# A nanobody against a YlxR family protein, round by round

The surface this nanobody covers on its target, a YlxR family protein from a Chloroflexota bacterium, combines short strands, neighbouring helices and the loops around them. Hydrophobic side chains lie among charged ones. All structures and outcomes here are computed predictions of the interface, not measurements.

Target sequence: MVLGGARGGPPRKHPVRSCVACRTARDKRELVRIVRTPDRRVVIDPTGRVAGRGAYLCADGSCWKVALQKGTITRALSTQLPPELVEHLNAGPVAREQGLGD

Starting nanobody: EVQLQASGGGFVQPGGSLRLSCAASGSIEIIGMIGWFRQAPGKEREFVSAIITLGEPESYYADSVKGRFTISRDNSKNTVYLQMNSLRAEDTATYYCAPMFIAGNKLRYFYWGQGTQVTVSS

Numbering runs sequentially along each chain rather than following an antibody scheme. Every change is to the binder, and each round is compared with the parent, the best design so far.

## Round 1: Gly32→Gln/Ala103→Ile/Phe110→Asn

In CDR1, Gly32 grazes target Ile44 and Pro46. In CDR3, Ala103 brushes target Arg29, Leu31 and Ala59, while Phe110 rests on target Ile44 and Trp64.

The variant is predicted to bind far more weakly than the parent and is dropped. No reliable pose emerges. Losing an aromatic ring from a hydrophobic patch may contribute, but the changes cannot be separated.

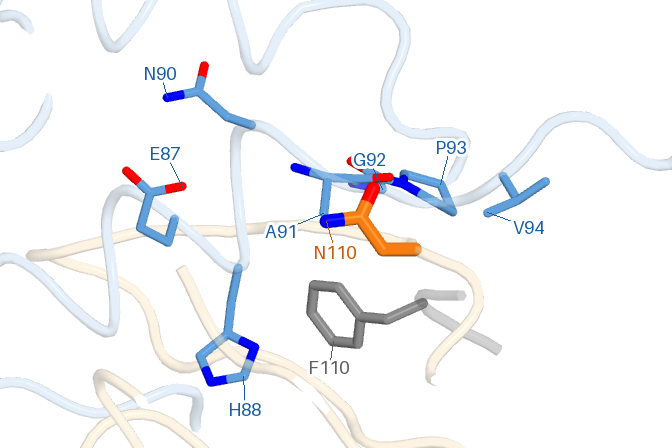
Phe110→Asn overlaid on the parent's pose near target His88 and Pro93, with the old side chain gray, the new one orange and the target blue. In every panel, a dashed line is a polar contact in that particular model; the description keeps to bonds found in a majority of the models.

## Round 2: Phe101→Gly/Ile102→Phe/Tyr111→Ser

All three sit in CDR3. Phe101 lies against target Val32, Ala59 and Trp64, Ile102 skims target Pro46, and Tyr111 contacts target Ala91 and hydrogen-bonds to His88.

Predicted target engagement falls sharply, and the parent stays. The model cannot place this binder with confidence. Glycine at 101 would leave a hydrophobic patch uncovered, which is one plausible cause.

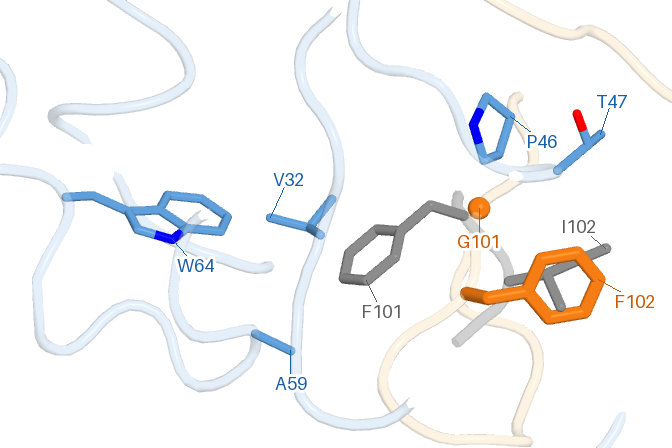
Ile102→Phe and Phe101→Gly beside target Val32, Pro46 and Trp64.

## Round 3: Gly104→Asp/Arg108→Ile/Phe110→Glu

In CDR3, Gly104 forms a backbone hydrogen bond with target Arg29, Arg108 leans on target Ala59, and Phe110 covers target Ile44 and Trp64.

Modelled association is strongly disfavored, so the changes are discarded. The pose is unresolved, though burying a carboxylate where Phe110 sat would probably be costly.

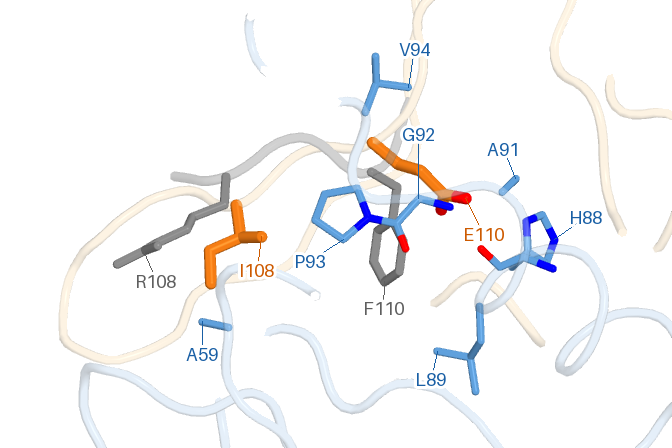
Phe110→Glu and Arg108→Ile overlaid on the parent's pose near target Ala59, His88 and Pro93.

## Round 4: Gly104→Glu

Gly104, whose backbone pairs with target Arg29, now changes alone.

The variant is predicted to bind about as well as the parent, which is retained. The backbone bond survives, and Glu104 touches target Glu30, where repulsion may offset the added packing. An acidic residue here is therefore unlikely to explain round 3 by itself.

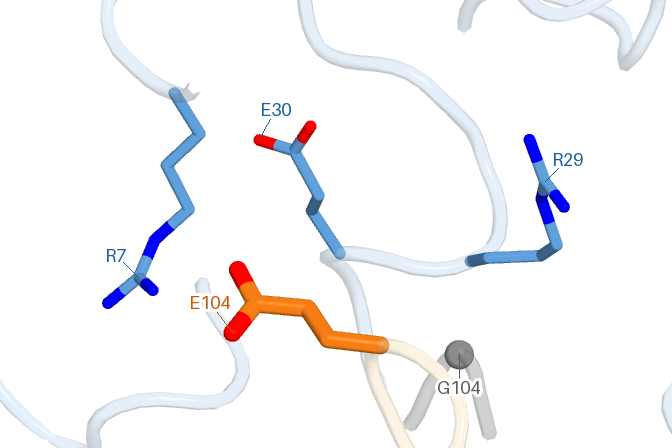
Gly104→Glu near target Arg29 and Glu30, with the old binder overlaid on the new pose.

## Round 5: Tyr111→Arg

Tyr111 hydrogen-bonds to target His88 and sits against that residue and Ala91.

Predicted engagement improves, and this becomes the parent. Arg111 only grazes target Ala91 and Val94. Binder Pro99 now meets target His88 and Phe110 reaches target Gly92, while binder Val2 leaves target Glu87 and His88. The benefit may come from neighbours settling differently, since the arginine itself touches so little.

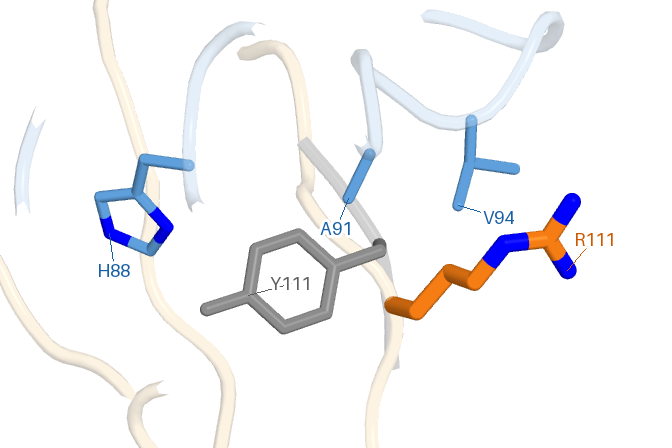
Tyr111→Arg beside target His88, Ala91 and Val94.

## Round 6: Ile31→Gln/Gly32→Phe/Phe110→Tyr

In CDR1, Ile31 lightly touches target Ile44 and His88, and Gly32 brushes target Pro46. Phe110 nestles among target Ile44, Trp64, His88, Gly92 and Pro93.

Computed association is heavily disfavored, and the parent stands. No dependable pose is found. A bulky ring at 32 could crowd the interface, or the new polar groups could be poorly accommodated.

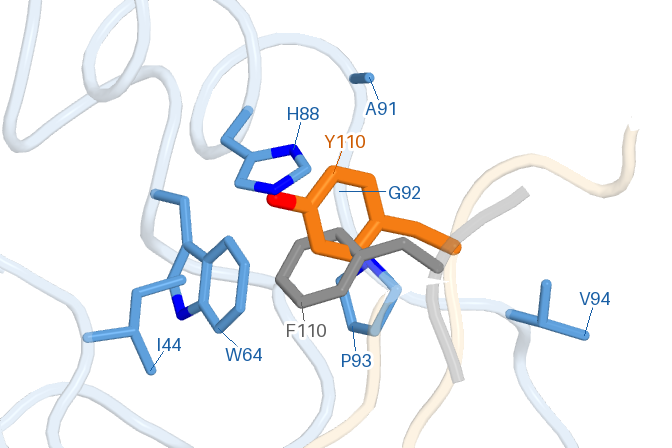
Phe110→Tyr overlaid on the parent's pose among target Ile44, Trp64 and His88.

## Round 7: Glu58→Asp

Glu58, in CDR2, forms a salt bridge with target Arg49.

Predicted binding is essentially unchanged, and Glu58 stays. The shorter aspartate makes no lasting contact, and binder Ile30 slips off target Glu84. The salt bridge apparently contributes little, as is common for exposed ion pairs.

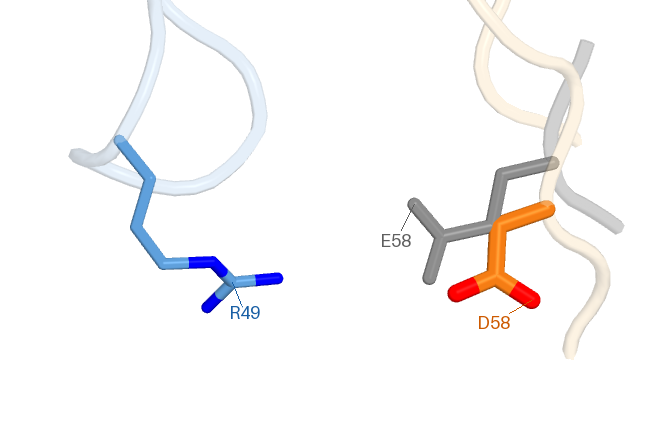
Glu58→Asp near target Arg49.

## Round 8: Ile30→Arg/Leu54→Val/Phe101→Val

Ile30 in CDR1 touches target Glu84, and Leu54 in CDR2 touches target Val43 and Val50. Phe101 spans target Val32, Ile44, Ala59, Trp64 and Pro93.

Modelled engagement drops steeply, and the variant is set aside. In a shifted pose, Arg30 gains a salt bridge to target Glu84 and hydrogen bonds to the backbone of Val42 and Ile44. Val54 meets target Pro46 and Val50, but Val101 reaches only target Val32. The new polar contacts probably cannot repay the lost aromatic packing, though no change is isolated.

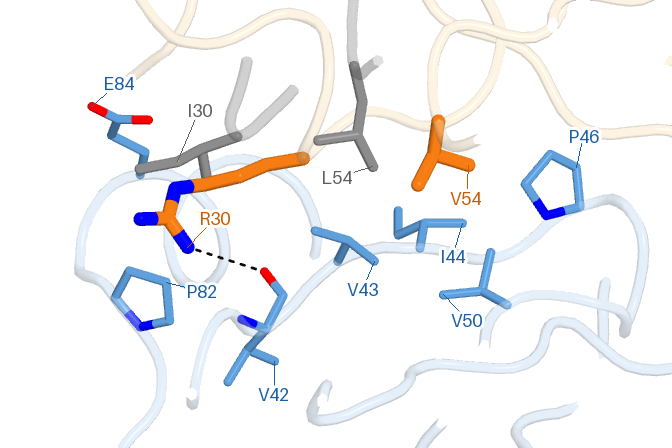
Ile30→Arg and Leu54→Val near target Val42, Ile44, Val50 and Glu84.

## Round 9: Ile31→Ser/Phe101→Ser/Lys106→Asn

Ile31 skims target Ile44 and His88, Phe101 fills the patch around target Val32 and Trp64, and CDR3's Lys106 just reaches target Gln98.

The variant is expected to bind far more weakly and is rejected. Its placement is uncertain. Removal of the Phe101 ring is again a likely contributor.

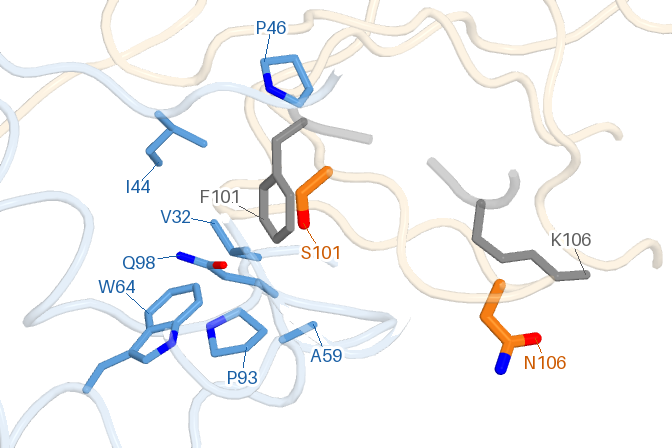
Phe101→Ser and Lys106→Asn near target Val32, Trp64 and Gln98.

## Round 10: Phe110→Trp

Phe110 contacts target Ile44, Trp64, His88, Gly92 and Pro93.

Predicted engagement is comparable to the parent's, so phenylalanine remains. Trp110 keeps most of this packing, trades target Pro93 for Ala91, and hydrogen-bonds to target His88 and Gly92. The site seems to accept a larger ring without rewarding it.

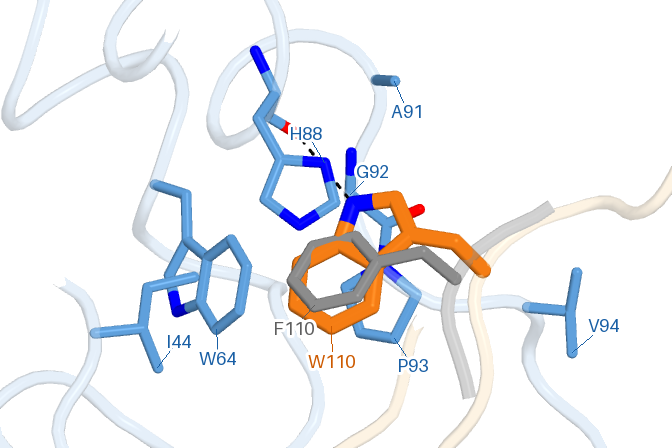
Phe110→Trp among target Ile44, Trp64, His88 and Gly92.

## Round 11: Ile102→Arg

Ile102 makes a backbone hydrogen bond with target Pro46.

Association is predicted to be favored over the parent's, and Arg102 is carried forward. It gives up that bond and lies against target Leu100. Binder Asn105 pairs with the backbone of that leucine, and Lys106 forms a salt bridge with target Glu97. Binder Val2 gains a hydrogen bond to target His88 as Pro99 moves off it. Engaging the target's C-terminal tail may explain the gain.

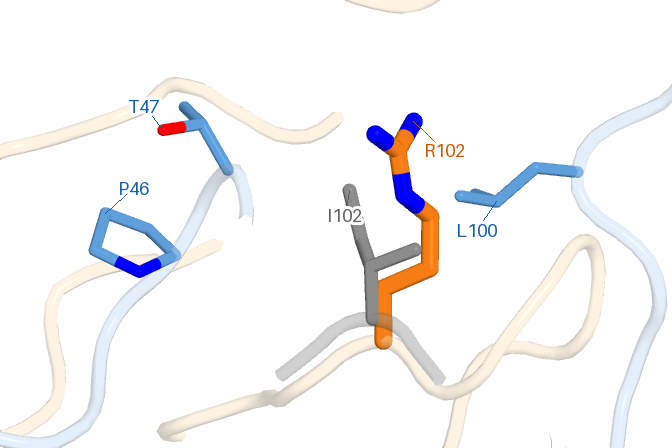
Ile102→Arg near target Pro46, Thr47 and Leu100.

## Round 12: Ile30→Asp/Ile31→Leu/Arg111→Tyr

Ile30 pairs with the backbone of target Ile44 and rests on target Glu84 and Leu85. Ile31 contacts target Ile44 and His88, while Arg111 brushes target Ala91 and Val94.

The variant is a weaker predicted binder and is not kept. Asp30 forms a salt bridge with target Arg41 but loses the backbone bond and sits near the like-charged Glu84. Leu31 only skims target His88, and Tyr111 holds no stable contact. The aspartate looks poorly suited, but the other changes may share responsibility.

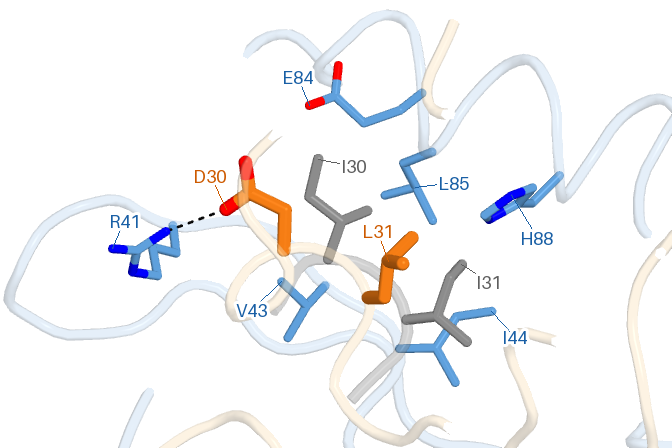
Ile30→Asp and Ile31→Leu near target Arg41, Ile44, Glu84 and His88.

## Round 13: Ile31→Leu/Leu54→Val/Lys106→Arg

Ile31 lies on target Ile44 and His88, Leu54 covers target Val43, Pro46 and Val50, and Lys106 pairs with target Glu97.

Computed engagement improves, and all three changes enter the parent. The pose shifts: Leu31 keeps target His88, Val54 keeps the leucine's partners, and Arg106 has no persistent contact. Binder Glu29, Ile30 and Met33 gain packing on target Val43, Pro82 and Pro46, respectively, while Arg102 leaves target Leu100. Closer seating of CDR1 may be the reason, but no single change can be credited.

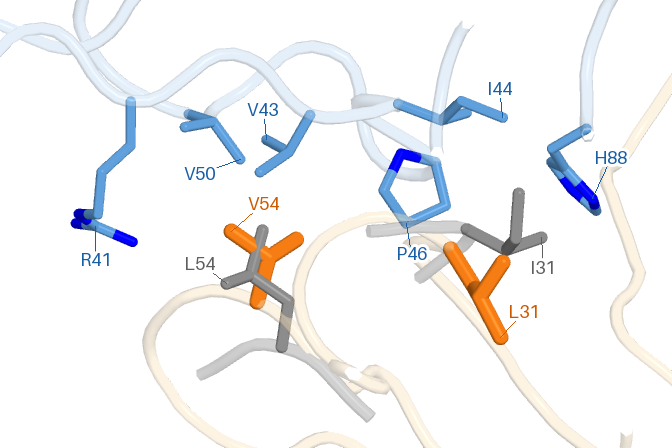
Leu54→Val and Ile31→Leu beside target Val43, Pro46, Val50 and His88.

## Round 14: Gly26→Arg

Gly26, in CDR1, makes glancing contact with target Glu84.

Predicted association is on par with the parent's, and glycine stays. Arg26 lies against target Glu84 without forming a salt bridge, and binder Ile30 trades target Pro82 for Val43. An opposite charge nearby seems insufficient to help here.

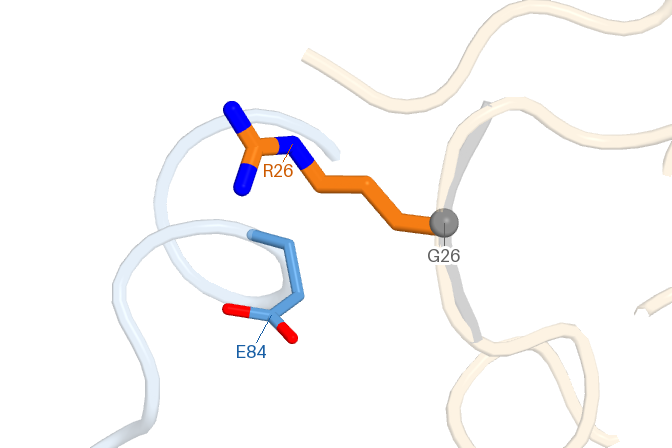
Gly26→Arg beside target Glu84.

## Round 15: Arg111→Tyr

Arg111 does little more than brush target Val94.

The variant is predicted to bind far more weakly, so arginine is retained. Tyr111 recovers its packing and hydrogen bond with target His88. These contacts do not explain the loss, but the result agrees with round 5.

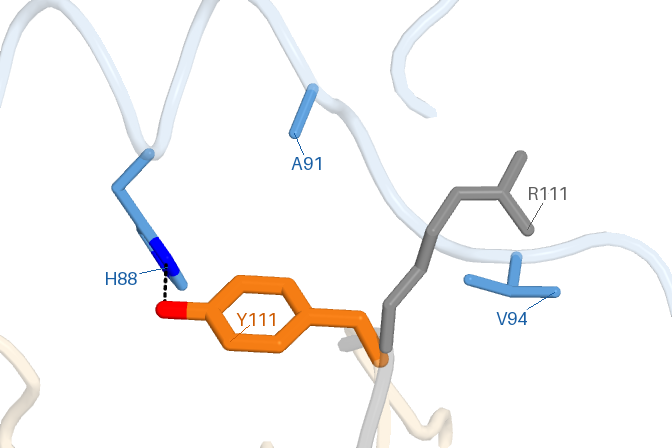
Arg111→Tyr beside target His88, Ala91 and Val94.

## Round 16: Val54→Ile

Val54 sits against target Val43, Pro46 and Val50.

Modelled engagement is reduced, and valine stays. Ile54 loses target Val50, binder Glu29 leaves target Val43, and Arg108 moves from target Pro93 and Val94 to Ala59 and Asp60. Leucine could reach Val50, so isoleucine's shape, rather than size alone, may disturb the fit.

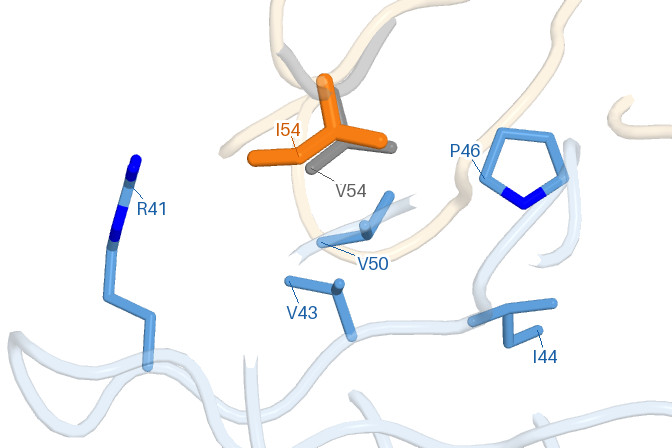
Val54→Ile near target Val43, Pro46 and Val50.

## The resulting design

The best design comes from round 13 and carries Ile31→Leu/Leu54→Val/Ile102→Arg/Lys106→Arg/Tyr111→Arg. It is predicted to bind far better than the starting nanobody, with a confidently modelled interface.

Final sequence: EVQLQASGGGFVQPGGSLRLSCAASGSIEILGMIGWFRQAPGKEREFVSAIITVGEPESYYADSVKGRFTISRDNSKNTVYLQMNSLRAEDTATYYCAPMFRAGNRLRYFRWGQGTQVTVSS

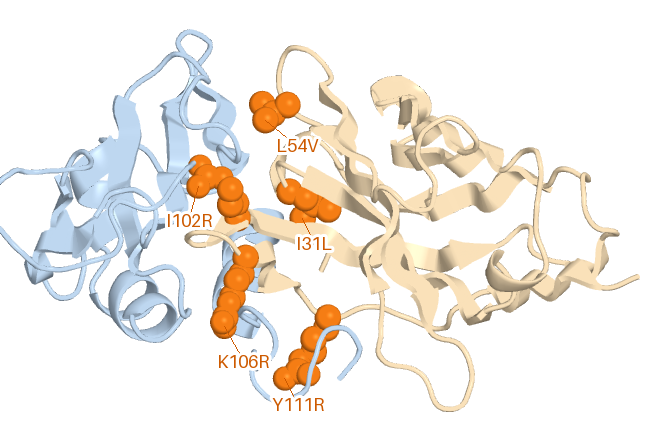
The final complex, with the target pale blue, the binder pale orange and the side chains that differ from the start as orange spheres.

## What this target wants

The predictions favor aromatic side chains at binder positions 101 and 110, flanking target Trp64. Phe101 also covers target Val32 and Ala59, while phenylalanine or tryptophan at 110 lies against target His88 and Gly92. Small or polar replacements fare badly, although they appear only alongside other changes.

In CDR1, the models favor hydrophobic residues: Ile30 on target Pro82, Glu84 and Leu85, with its backbone bonded to Ile44, and Leu31 on target His88. In CDR2, valine suits the patch formed by target Val43, Pro46 and Val50 better than isoleucine does. Arginine is favored at 102 and 111, despite little direct contact in the final pose, and positions 26, 58 and 104 tolerate the changes tried.

The predictions argue against tyrosine at 111 and against trading hydrophobic packing for charge pairs. An extra hydrogen bond or salt bridge does not by itself make a better predicted binder here.